# Fitting an antibody to a bacterial CENP-V/GFA protein

Charged side chains give up water reluctantly, while nonpolar ones tend to escape it. This site on a bacterial CENP-V/GFA domain-containing protein presents both kinds, so an antibody must cover a mixed surface without stranding a charge. All structures and binding effects here are computed rather than measured, and may be mistaken.

Target: MVEILKSTCHCGAVELALTVPDGLKNPRRCNCSICSRKGAVVASVKLENLEVVKGREFLTEYSFNTHTAKHYFCKVCGIYTHHRRRSDPSEYGVNIACIDGVLIEDYLDVECSDGRNAHPSDI

Starting antibody Fv: VH: QITLKESGPTLVKPTQTLTLTCTFSGFSLEKEFGKMSWIRQPPGKALEWLASINRYDYKVNNPSLKSRLTVTKDTSKNQVVLTMTNMDPVDTATYYCARAKFMEEGRWTPDVWGQGTLVTVSS VL: DIQMTQSPSSLSTSVGDRVTITCRASQGIKNYLAWYQQKPGKAPKLLIYAADKLESGVASRFSGSGSGTDFTFTISSLQPEDVATYFCQQVFSYPYTFGQGTKLEIK

Computed backbone of the complex, before any changes:
């Protein structure tokens, strides 16, 4: 049976369901401008495998430069929940810290993508 | 060419359980992305969305129908089954199955519909 | 639940006329709106998604506009084959509710 994970912002206004047939895929950090400020460990999920269970009205979208990546935050508590990936628009990146049962201590030593040099216009 | 066909009883008595099967061809739920949805239309009234299921068993039911609805699938037979308990004359309607396609940022939109089957609930 | 209110409930007009149908949501739904055509005894057909995007294979005389709570569906030049009931649906939050429909006839 394929696992479905629950993700919530801090205040609970936004809830996502994440279908993860291959588990949390590619947990990583990125050193680009926005990712450095978010400070999150991110995993990849196909677009069809992320459902907004509740609180779509509380999601704020932020995009910049080419407006290819779309970043989503809870407008009540400010927590980044997910984004539409720039490098692969067929996927979302999801903030794994929002996932029930995830201990951030288990992800301290993840790969860091070099977004700073790959996307220099994203300052 | 994608086709959907609803099958099941056309007459049920009040309090009985309705079971409808949607059989589809022209795509494989096992191999292709999409949600199968159930939607009904009482005579002379608006369409009402009932439930959906995806290939990984993520299910959403219309909360106004509480726990009366169960949706299951058999991907080997290209079938989705709706079970609705405690039928009442107000549940008389044409029942449709539909495939919903991902249209951007979670806009799951029914793009292919079956012809529907009329279910009459009377003693 | 988000209520979808269509107007008019019915409309009778002439071939070649511009047809306008409106749909109003009881709360903001951004552009999470679709328009459908349903002919008598037939399954609904998707015409417009994301409020203003034409589904593949749909005639260009059909268009949609709007965002937030107020949406408009337009047939630029009515054709005889456009006799049908038209309805909107929000896909913003569950349950995905529908408008009551607009019955379109030709004089």
């Amino acid at each position: 049976m394929v696992e479905i994970l629950k993700s919530t912002c801090h205040c609970g206004a936004v809830e996502l369901a994440l279908t993860v047939p291959d588990g949390l895929k590619n947990p990583r950090r990125c050193n680009c401008s926005i990712c450095s400020r978010k400070g999150a460990v991110v995993a990849s999920v196909k677009l069809e495998n992320l459902e907004v269970v509740k609180g779509r009205e509380f999601l704020t979208e932020y995009s910049f430069n080419t407006h290819t990546a779309k970043h989503y935050f809870c407008k009540v508590c400010g927590i980044y929940t997910h984004h539409r990936r720039r490098s692969d628009p067929s996927e979302y990146g999801v903030n794994i810290a929002c996932i029930d049962g995830v201990l951030i201590e288990d992800y301290l030593d993840v790969e860091c993508s070099d977004g700073r040099n790959a996307h220099p216009s994203d300052i | 060419q994608i086709t959907l066909k609803e099958s099941g009883p056309t007459l049920v008595k009040p309090t009985q359980t309705l079971t409808l099967t949607c059989t589809f061809s022209g795509f494989s739920l096992e191999k292709e992305f999409g949600k199968m949805s159930w939607i009904r239309q009482p005579p002379g009234k608006a369409l009402e969305w009932l439930a959906s299921i995806n290939r990984y068993d993520y299910k959403v039911n219309n909360p106004s129908l509480k726990s009366r609805l169960t949706v299951t699938k058999d991907t080997s037979k290209n079938q989705v089954v709706l079970t609705m308990t405690n039928m009442d004359p107000v549940d008389t309607a044409t029942y449709y199955c539909a495939r919903a396609k991902f249209m951007e940022e979670g806009r799951w939109t029914p793009d292919v519909w079956g012809q529907g089957t009329l279910v009459t609930v009377s003693s | 639940d988000i209520q979808m209110t269509q107007s008019p409930s019915s409309l009778s007009t002439s071939v070649g006329d511009r047809v306008t149908i409106t749909c109003r949501a009881s709360q903001g739904i951004k552009n999470y709106l679709a328009w459908y055509q349903q002919k008598p005894g037939k399954a609904p057909k998707l015409l417009i998604y994301a409020a203003d995007k034409l589904e593949s294979g749909v005639a260009s005389r059909f268009s949609g506009s709007g965002s937030g709570t107020d949406f408009t569906f337009t047939i630029s030049s009515l054709q005889p084959e456009d006799v049908a009931t038209y309805f909107c649906q929000q896909v913003f939050s569950y349950p995905y509710t529908f408008g009551q429909g607009t019955k379109l006839e030709i004089k």

HC and LC mark the antibody's heavy and light chains, each numbered sequentially. Each mutant is built from and compared with the reference, the best design so far.

## 1. LC Tyr32Ile

How does the LC Tyr32Ile mutant bind compared with the reference?

Prediction: Far more weakly. In CDR-L1, the tyrosine lies against target Arg56 and hydrogen-bonds to it. Isoleucine has neither ring nor hydroxyl, a plausible cause, though the mutant cannot be placed reliably on the target.

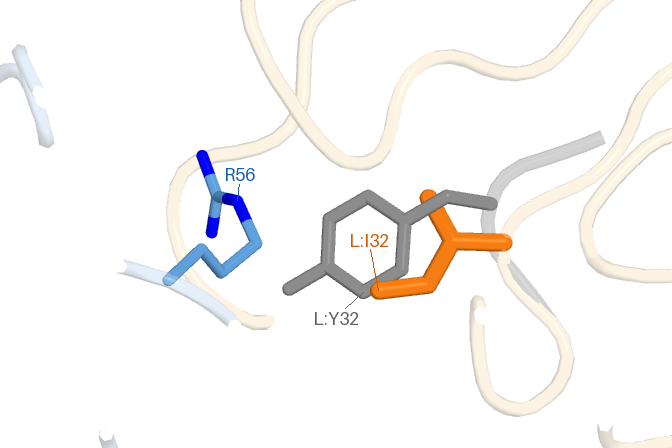
LC Tyr32Ile near target Arg56, with the old side chain gray, the new one orange and the target blue. The close-ups each come from a single predicted structure, whose polar contacts are dashed; the text goes by what most predictions agree on, which may be fewer bonds.

## 2. LC Tyr32Arg and LC Phe92Tyr

Should you expect LC Tyr32Arg with LC Phe92Tyr to boost binding?

Prediction: No, expect a steep decline. Both original rings contact target Arg56, and LC Phe92, in CDR-L3, also touches target Glu57. Two arginines might repel, but no dependable structure emerges, and neither substitution can be blamed alone.

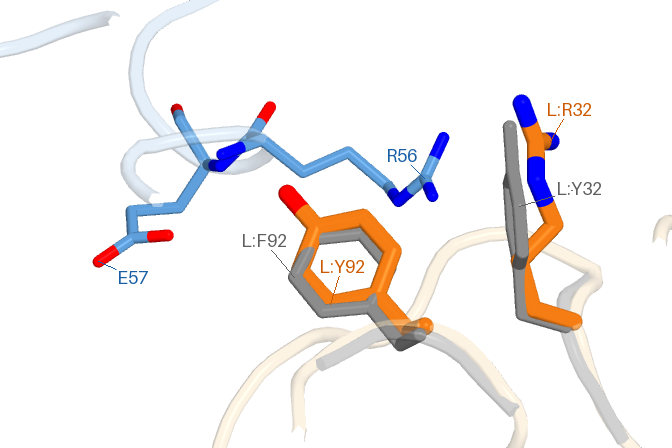
LC Tyr32Arg and LC Phe92Tyr, overlaid on the earlier pose, near target Arg56 and Glu57.

## 3. HC Glu105Pro

Is HC Glu105Pro worth making?

Prediction: Probably not; binding should fall sharply. This CDR-H3 glutamate forms a salt bridge with target Arg84, hydrogen bonds to target Tyr72 and Tyr92, and a backbone hydrogen bond to target Arg56. Proline removes the carboxylate and constrains the backbone, which may be why no convincing complex results.

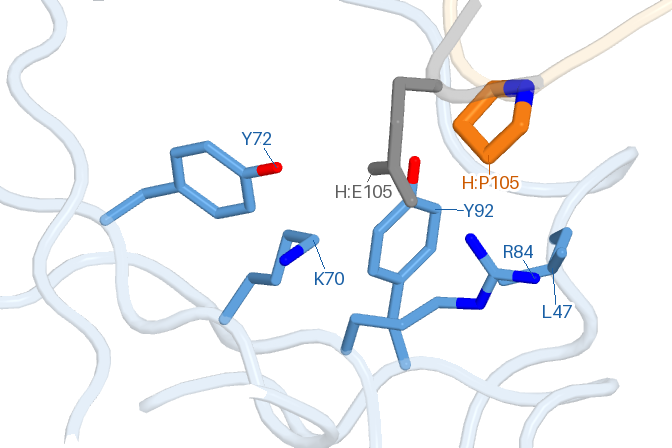
HC Glu105Pro near target Tyr72, Arg84 and Tyr92.

## 4. HC Phe33Ala and HC Tyr58Trp

How does a mutant with HC Phe33Ala and HC Tyr58Trp compare?

Prediction: It binds more tightly and becomes the reference. In CDR-H1, alanine still touches target Glu48. In CDR-H2, tryptophan keeps tyrosine's contacts with target strand residues Ile4, Ala17 and Glu51, perhaps covering them more fully. HC Arg55 gains a salt bridge to target Glu48, while LC Tyr94 loses its hydrogen bond to target Glu51. The credit belongs to the pair.

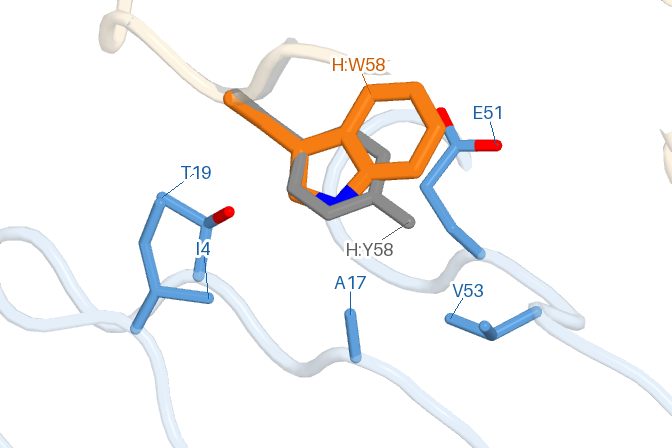
HC Tyr58Trp near target Ile4, Ala17 and Glu51.

## 5. HC Trp58Asp

Should HC Trp58Asp strengthen binding?

Prediction: No, expect a large loss. The mutant's placement is uncertain, but aspartate probably leaves target Ile4 and Ala17 uncovered and brings a like charge toward target Glu51.

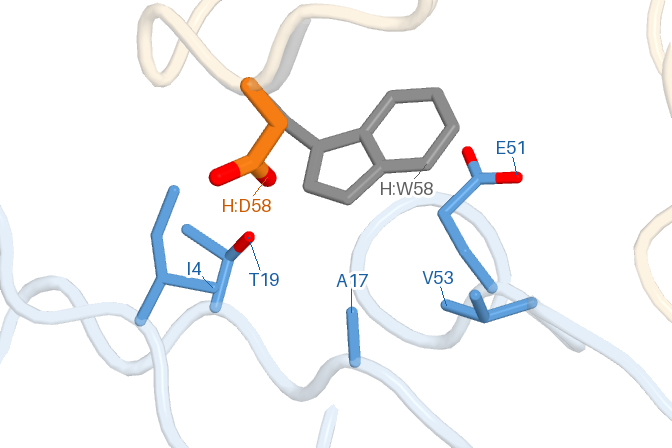
HC Trp58Asp, overlaid on the earlier pose, near target Ile4, Ala17 and Glu51.

## 6. HC Trp58Tyr and HC Phe102Gly

Is it worth pairing HC Trp58Tyr with HC Phe102Gly?

Prediction: Probably not; binding is expected to fall. Tyrosine touches the same residues as tryptophan, but glycine in CDR-H3 gives up phenylalanine's packing against target Leu47. Hydrogen bonds gained from LC Lys30 to the target Arg56 backbone and from LC Tyr94 to target Glu51 apparently do not compensate. Either substitution could contribute.

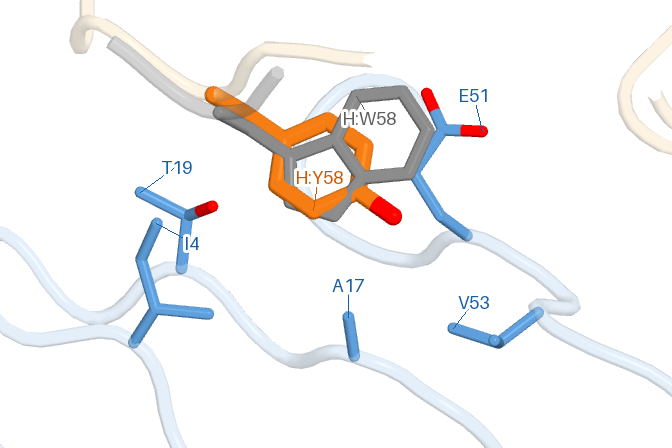
HC Trp58Tyr near target Ile4, Ala17 and Glu51.

## 7. HC Gly106Gln and LC Gln27Lys

How does binding compare after HC Gly106Gln and LC Gln27Lys?

Prediction: It is about the same, so neither is kept. In CDR-H3, glycine only grazes target Arg56 and Tyr92, whereas glutamine rests on Tyr92 and hydrogen-bonds to it and to the target Leu50 backbone. In CDR-L1, the new lysine loses a faint contact with target Glu57, and LC Tyr32 loses its hydrogen bond to target Arg56. Gains and losses may cancel.

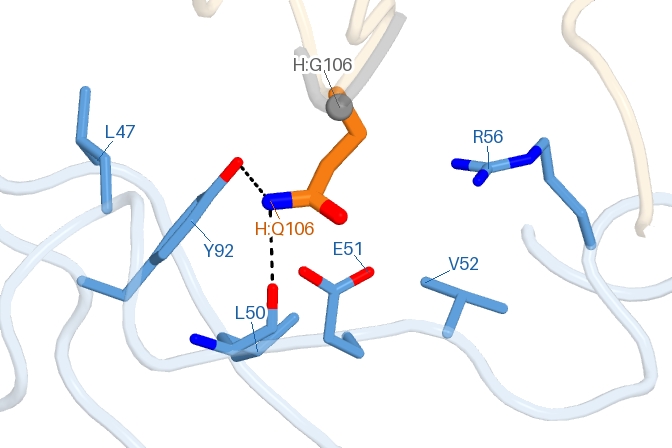
HC Gly106Gln near target Leu50, Arg56 and Tyr92.

## 8. HC Trp58Lys

Should you expect a boost from HC Trp58Lys?

Prediction: No, a severe decline is likely. Lysine could in principle pair with target Glu51, but no trustworthy binding geometry appears. Since both charges fare badly here, ring packing on target Ile4 and Ala17 probably matters more.

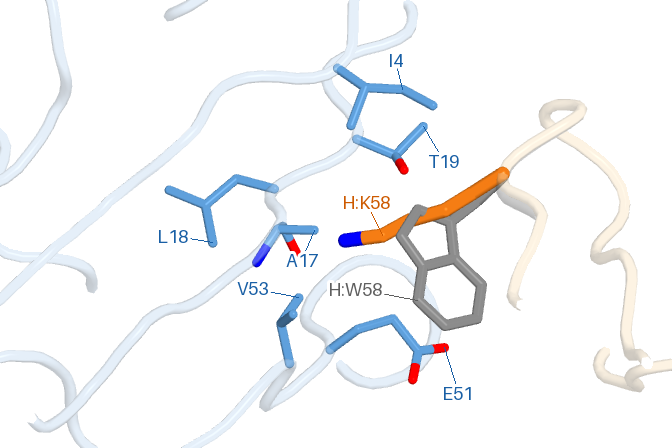
HC Trp58Lys, overlaid on the earlier pose, near target Ile4, Ala17 and Glu51.

## 9. HC Glu105Thr

Would HC Glu105Thr pay off?

Prediction: Probably not; binding should drop steeply. In this reference, the glutamate touches target Lys70, hydrogen-bonds to target Tyr72 and pairs with target Arg84. The mutant has no reliable pose, but threonine is shorter and neutral, suggesting that polarity cannot replace reach and charge.

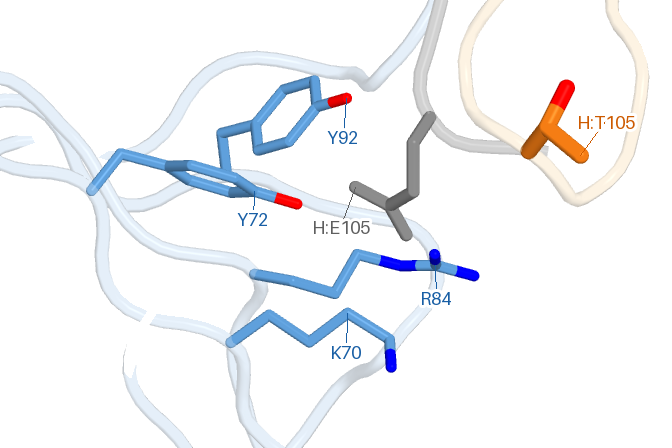
HC Glu105Thr, overlaid on the earlier pose, near target Lys70, Tyr72 and Arg84.

## 10. HC Tyr56Thr

How does the HC Tyr56Thr mutant compare with the reference?

Prediction: It binds more weakly. This CDR-H2 tyrosine spans target Val2, Thr19, Pro21 and Asn49. Threonine reaches only Thr19, and HC Trp58 loses contact with target Ile4, so reduced coverage is the likely cost.

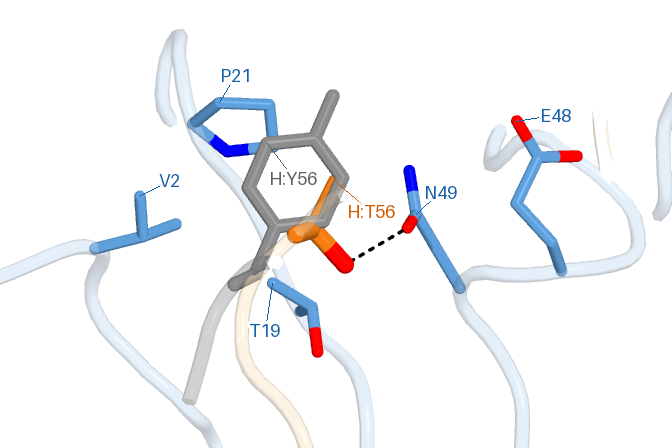
HC Tyr56Thr near target Val2, Thr19, Pro21 and Asn49.

## 11. HC Tyr56Gly

Should HC Tyr56Gly improve binding?

Prediction: No, expect a decline. With the ring gone, glycine merely brushes target Val2, Ile4 and Thr19. LC Tyr94 regains its hydrogen bond to target Glu51, seemingly too little to offset the lost packing.

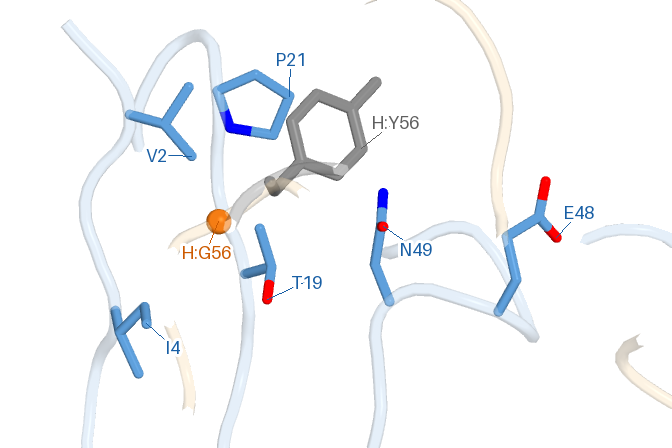
HC Tyr56Gly near target Val2, Ile4, Thr19 and Pro21.

## 12. HC Phe102Leu

Is HC Phe102Leu worth a try?

Prediction: Probably, yes. A gain in binding is expected, and this mutant becomes the reference. Leucine keeps the contact with Leu47 in a target helix, while HC Glu105 now nestles against target Tyr72 and Tyr92 and hydrogen-bonds to the latter. A smaller hydrophobic side chain may let CDR-H3 settle better.

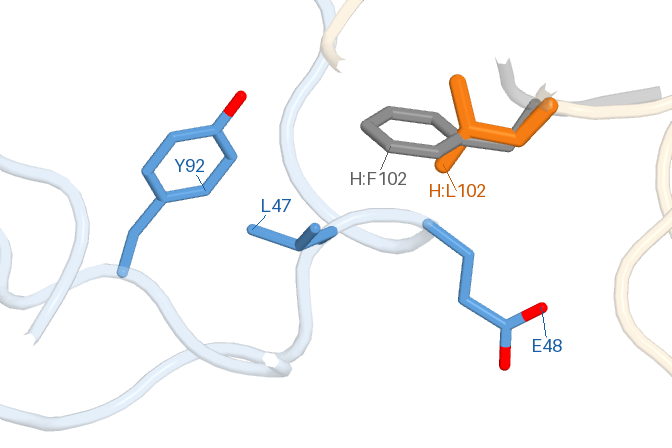
HC Phe102Leu near target Leu47, Glu48 and Tyr92.

## 13. LC Phe92Thr

How does the LC Phe92Thr mutant bind relative to the reference?

Prediction: Much more weakly. The backbone hydrogen bond to target Arg56 survives, but packing against target Arg56 and Glu57 disappears and the antibody shifts. The ring probably helps seat the light chain on this helix.

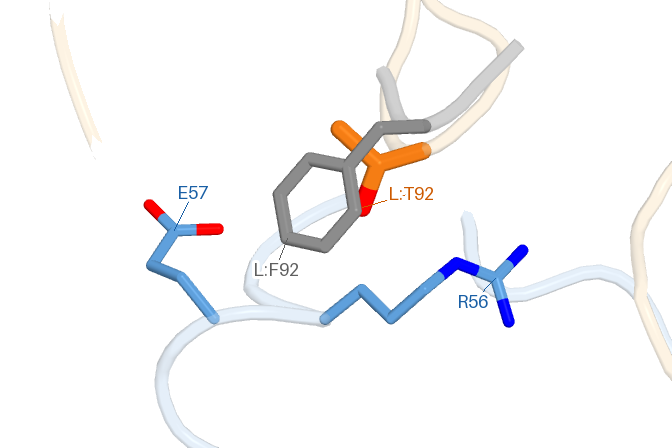
LC Phe92Thr near target Arg56 and Glu57.

## 14. LC Lys30Asp

Should you expect LC Lys30Asp to boost binding?

Prediction: Yes, a boost is likely, and this becomes the reference. The CDR-L1 lysine hydrogen-bonds to the target Leu59 backbone, whereas aspartate makes no lasting contact. Elsewhere, HC Trp58 picks up packing on target Ala17, and HC Leu102 on target Glu48. Local contacts do not explain the gain, though a negative charge may better suit nearby target Arg56.

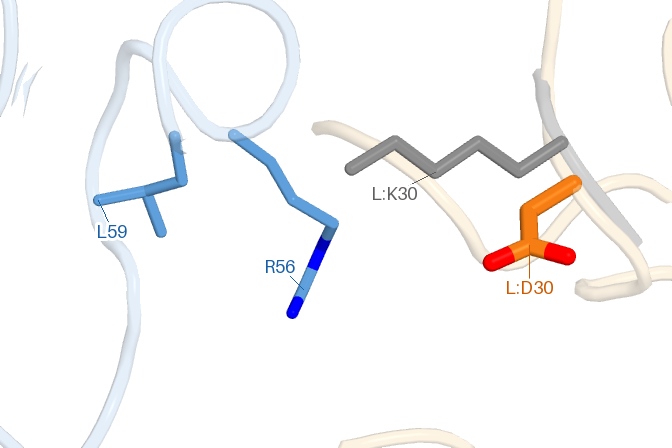
LC Lys30Asp near target Arg56 and Leu59.

## 15. LC Tyr32Asp

Is LC Tyr32Asp worthwhile?

Prediction: Probably not; binding should fall. A salt bridge to target Arg56 replaces tyrosine's packing and hydrogen bond, and LC Asp30 also pairs with that arginine. However, LC Phe92 loses its backbone hydrogen bond to it, and HC Glu105 its hydrogen bond to target Tyr92. Charge pairing seems a poor trade for the ring.

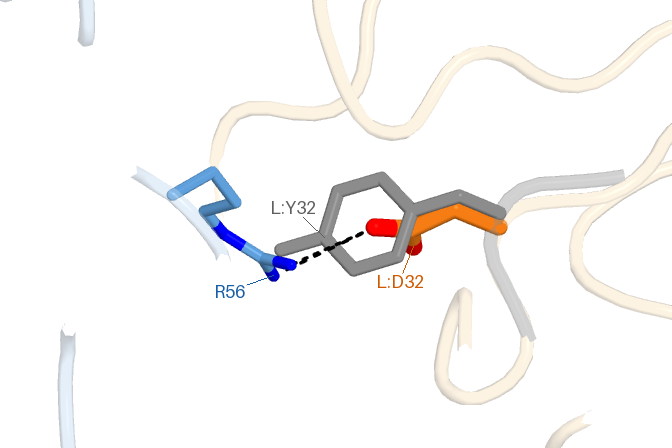
LC Tyr32Asp near target Arg56.

## 16. HC Leu102Trp

How does the HC Leu102Trp mutant measure up?

Prediction: It binds far more weakly than the reference. Tryptophan touches target Leu47 but no longer Glu48. Although HC Trp108 gains contact with target Glu51, HC Glu105 loses packing against target Arg84 and Tyr92. The extra bulk may unsettle CDR-H3.

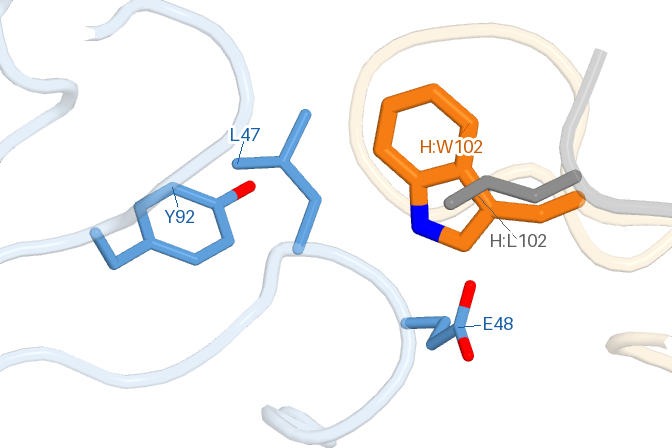
HC Leu102Trp near target Leu47, Glu48 and Tyr92.

## 17. HC Pro110Leu

Should HC Pro110Leu tighten binding?

Prediction: No, expect essentially no change, so the reference stands. Neither residue makes a sustained target contact from this CDR-H3 position, which probably explains the indifference.

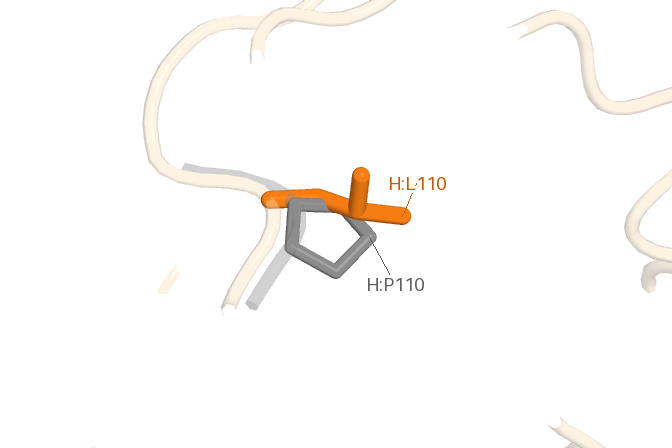
HC Pro110Leu, with no target residue close enough to draw.

## The resulting design

Mutant 14 is the best overall, predicted to bind far better than the start. It carries HC Phe33Ala, HC Tyr58Trp, HC Phe102Leu and LC Lys30Asp.

Final sequence: VH: QITLKESGPTLVKPTQTLTLTCTFSGFSLEKEAGKMSWIRQPPGKALEWLASINRYDWKVNNPSLKSRLTVTKDTSKNQVVLTMTNMDPVDTATYYCARAKLMEEGRWTPDVWGQGTLVTVSS VL: DIQMTQSPSSLSTSVGDRVTITCRASQGIDNYLAWYQQKPGKAPKLLIYAADKLESGVASRFSGSGSGTDFTFTISSLQPEDVATYFCQQVFSYPYTFGQGTKLEIK

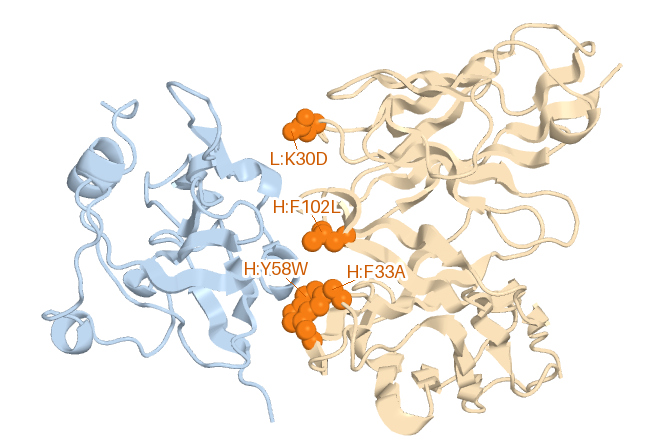
The final complex, with the target pale blue, the antibody pale orange and side chains that differ from the start as orange spheres.

## What this target wants

The predictions favor a glutamate anchor supported by broad packing. HC Glu105 supplies reach and charge for target Arg84, Tyr72 and Tyr92. HC Tyr56 covers target Val2, Thr19 and Pro21, while an aromatic at HC 58 covers target Ile4, Ala17 and Glu51; tryptophan there does well in combination with HC Ala33. HC 102 prefers a medium hydrophobic side chain against target Leu47, with leucine ahead of phenylalanine and tryptophan.

Around target Arg56, the predictions favor the rings of LC Tyr32 and LC Phe92, with aspartate over lysine at LC 30. HC Lys35 pairs with target Glu51 and HC Trp108 touches target Glu48, though neither is tested by substitution.

The modelled results argue against trading the rings at HC 56, LC 32 or LC 92 for smaller side chains, placing a charge at HC 58, crowding HC 102 or removing the carboxylate at HC 105. An added hydrogen bond or salt bridge is best judged by what it displaces.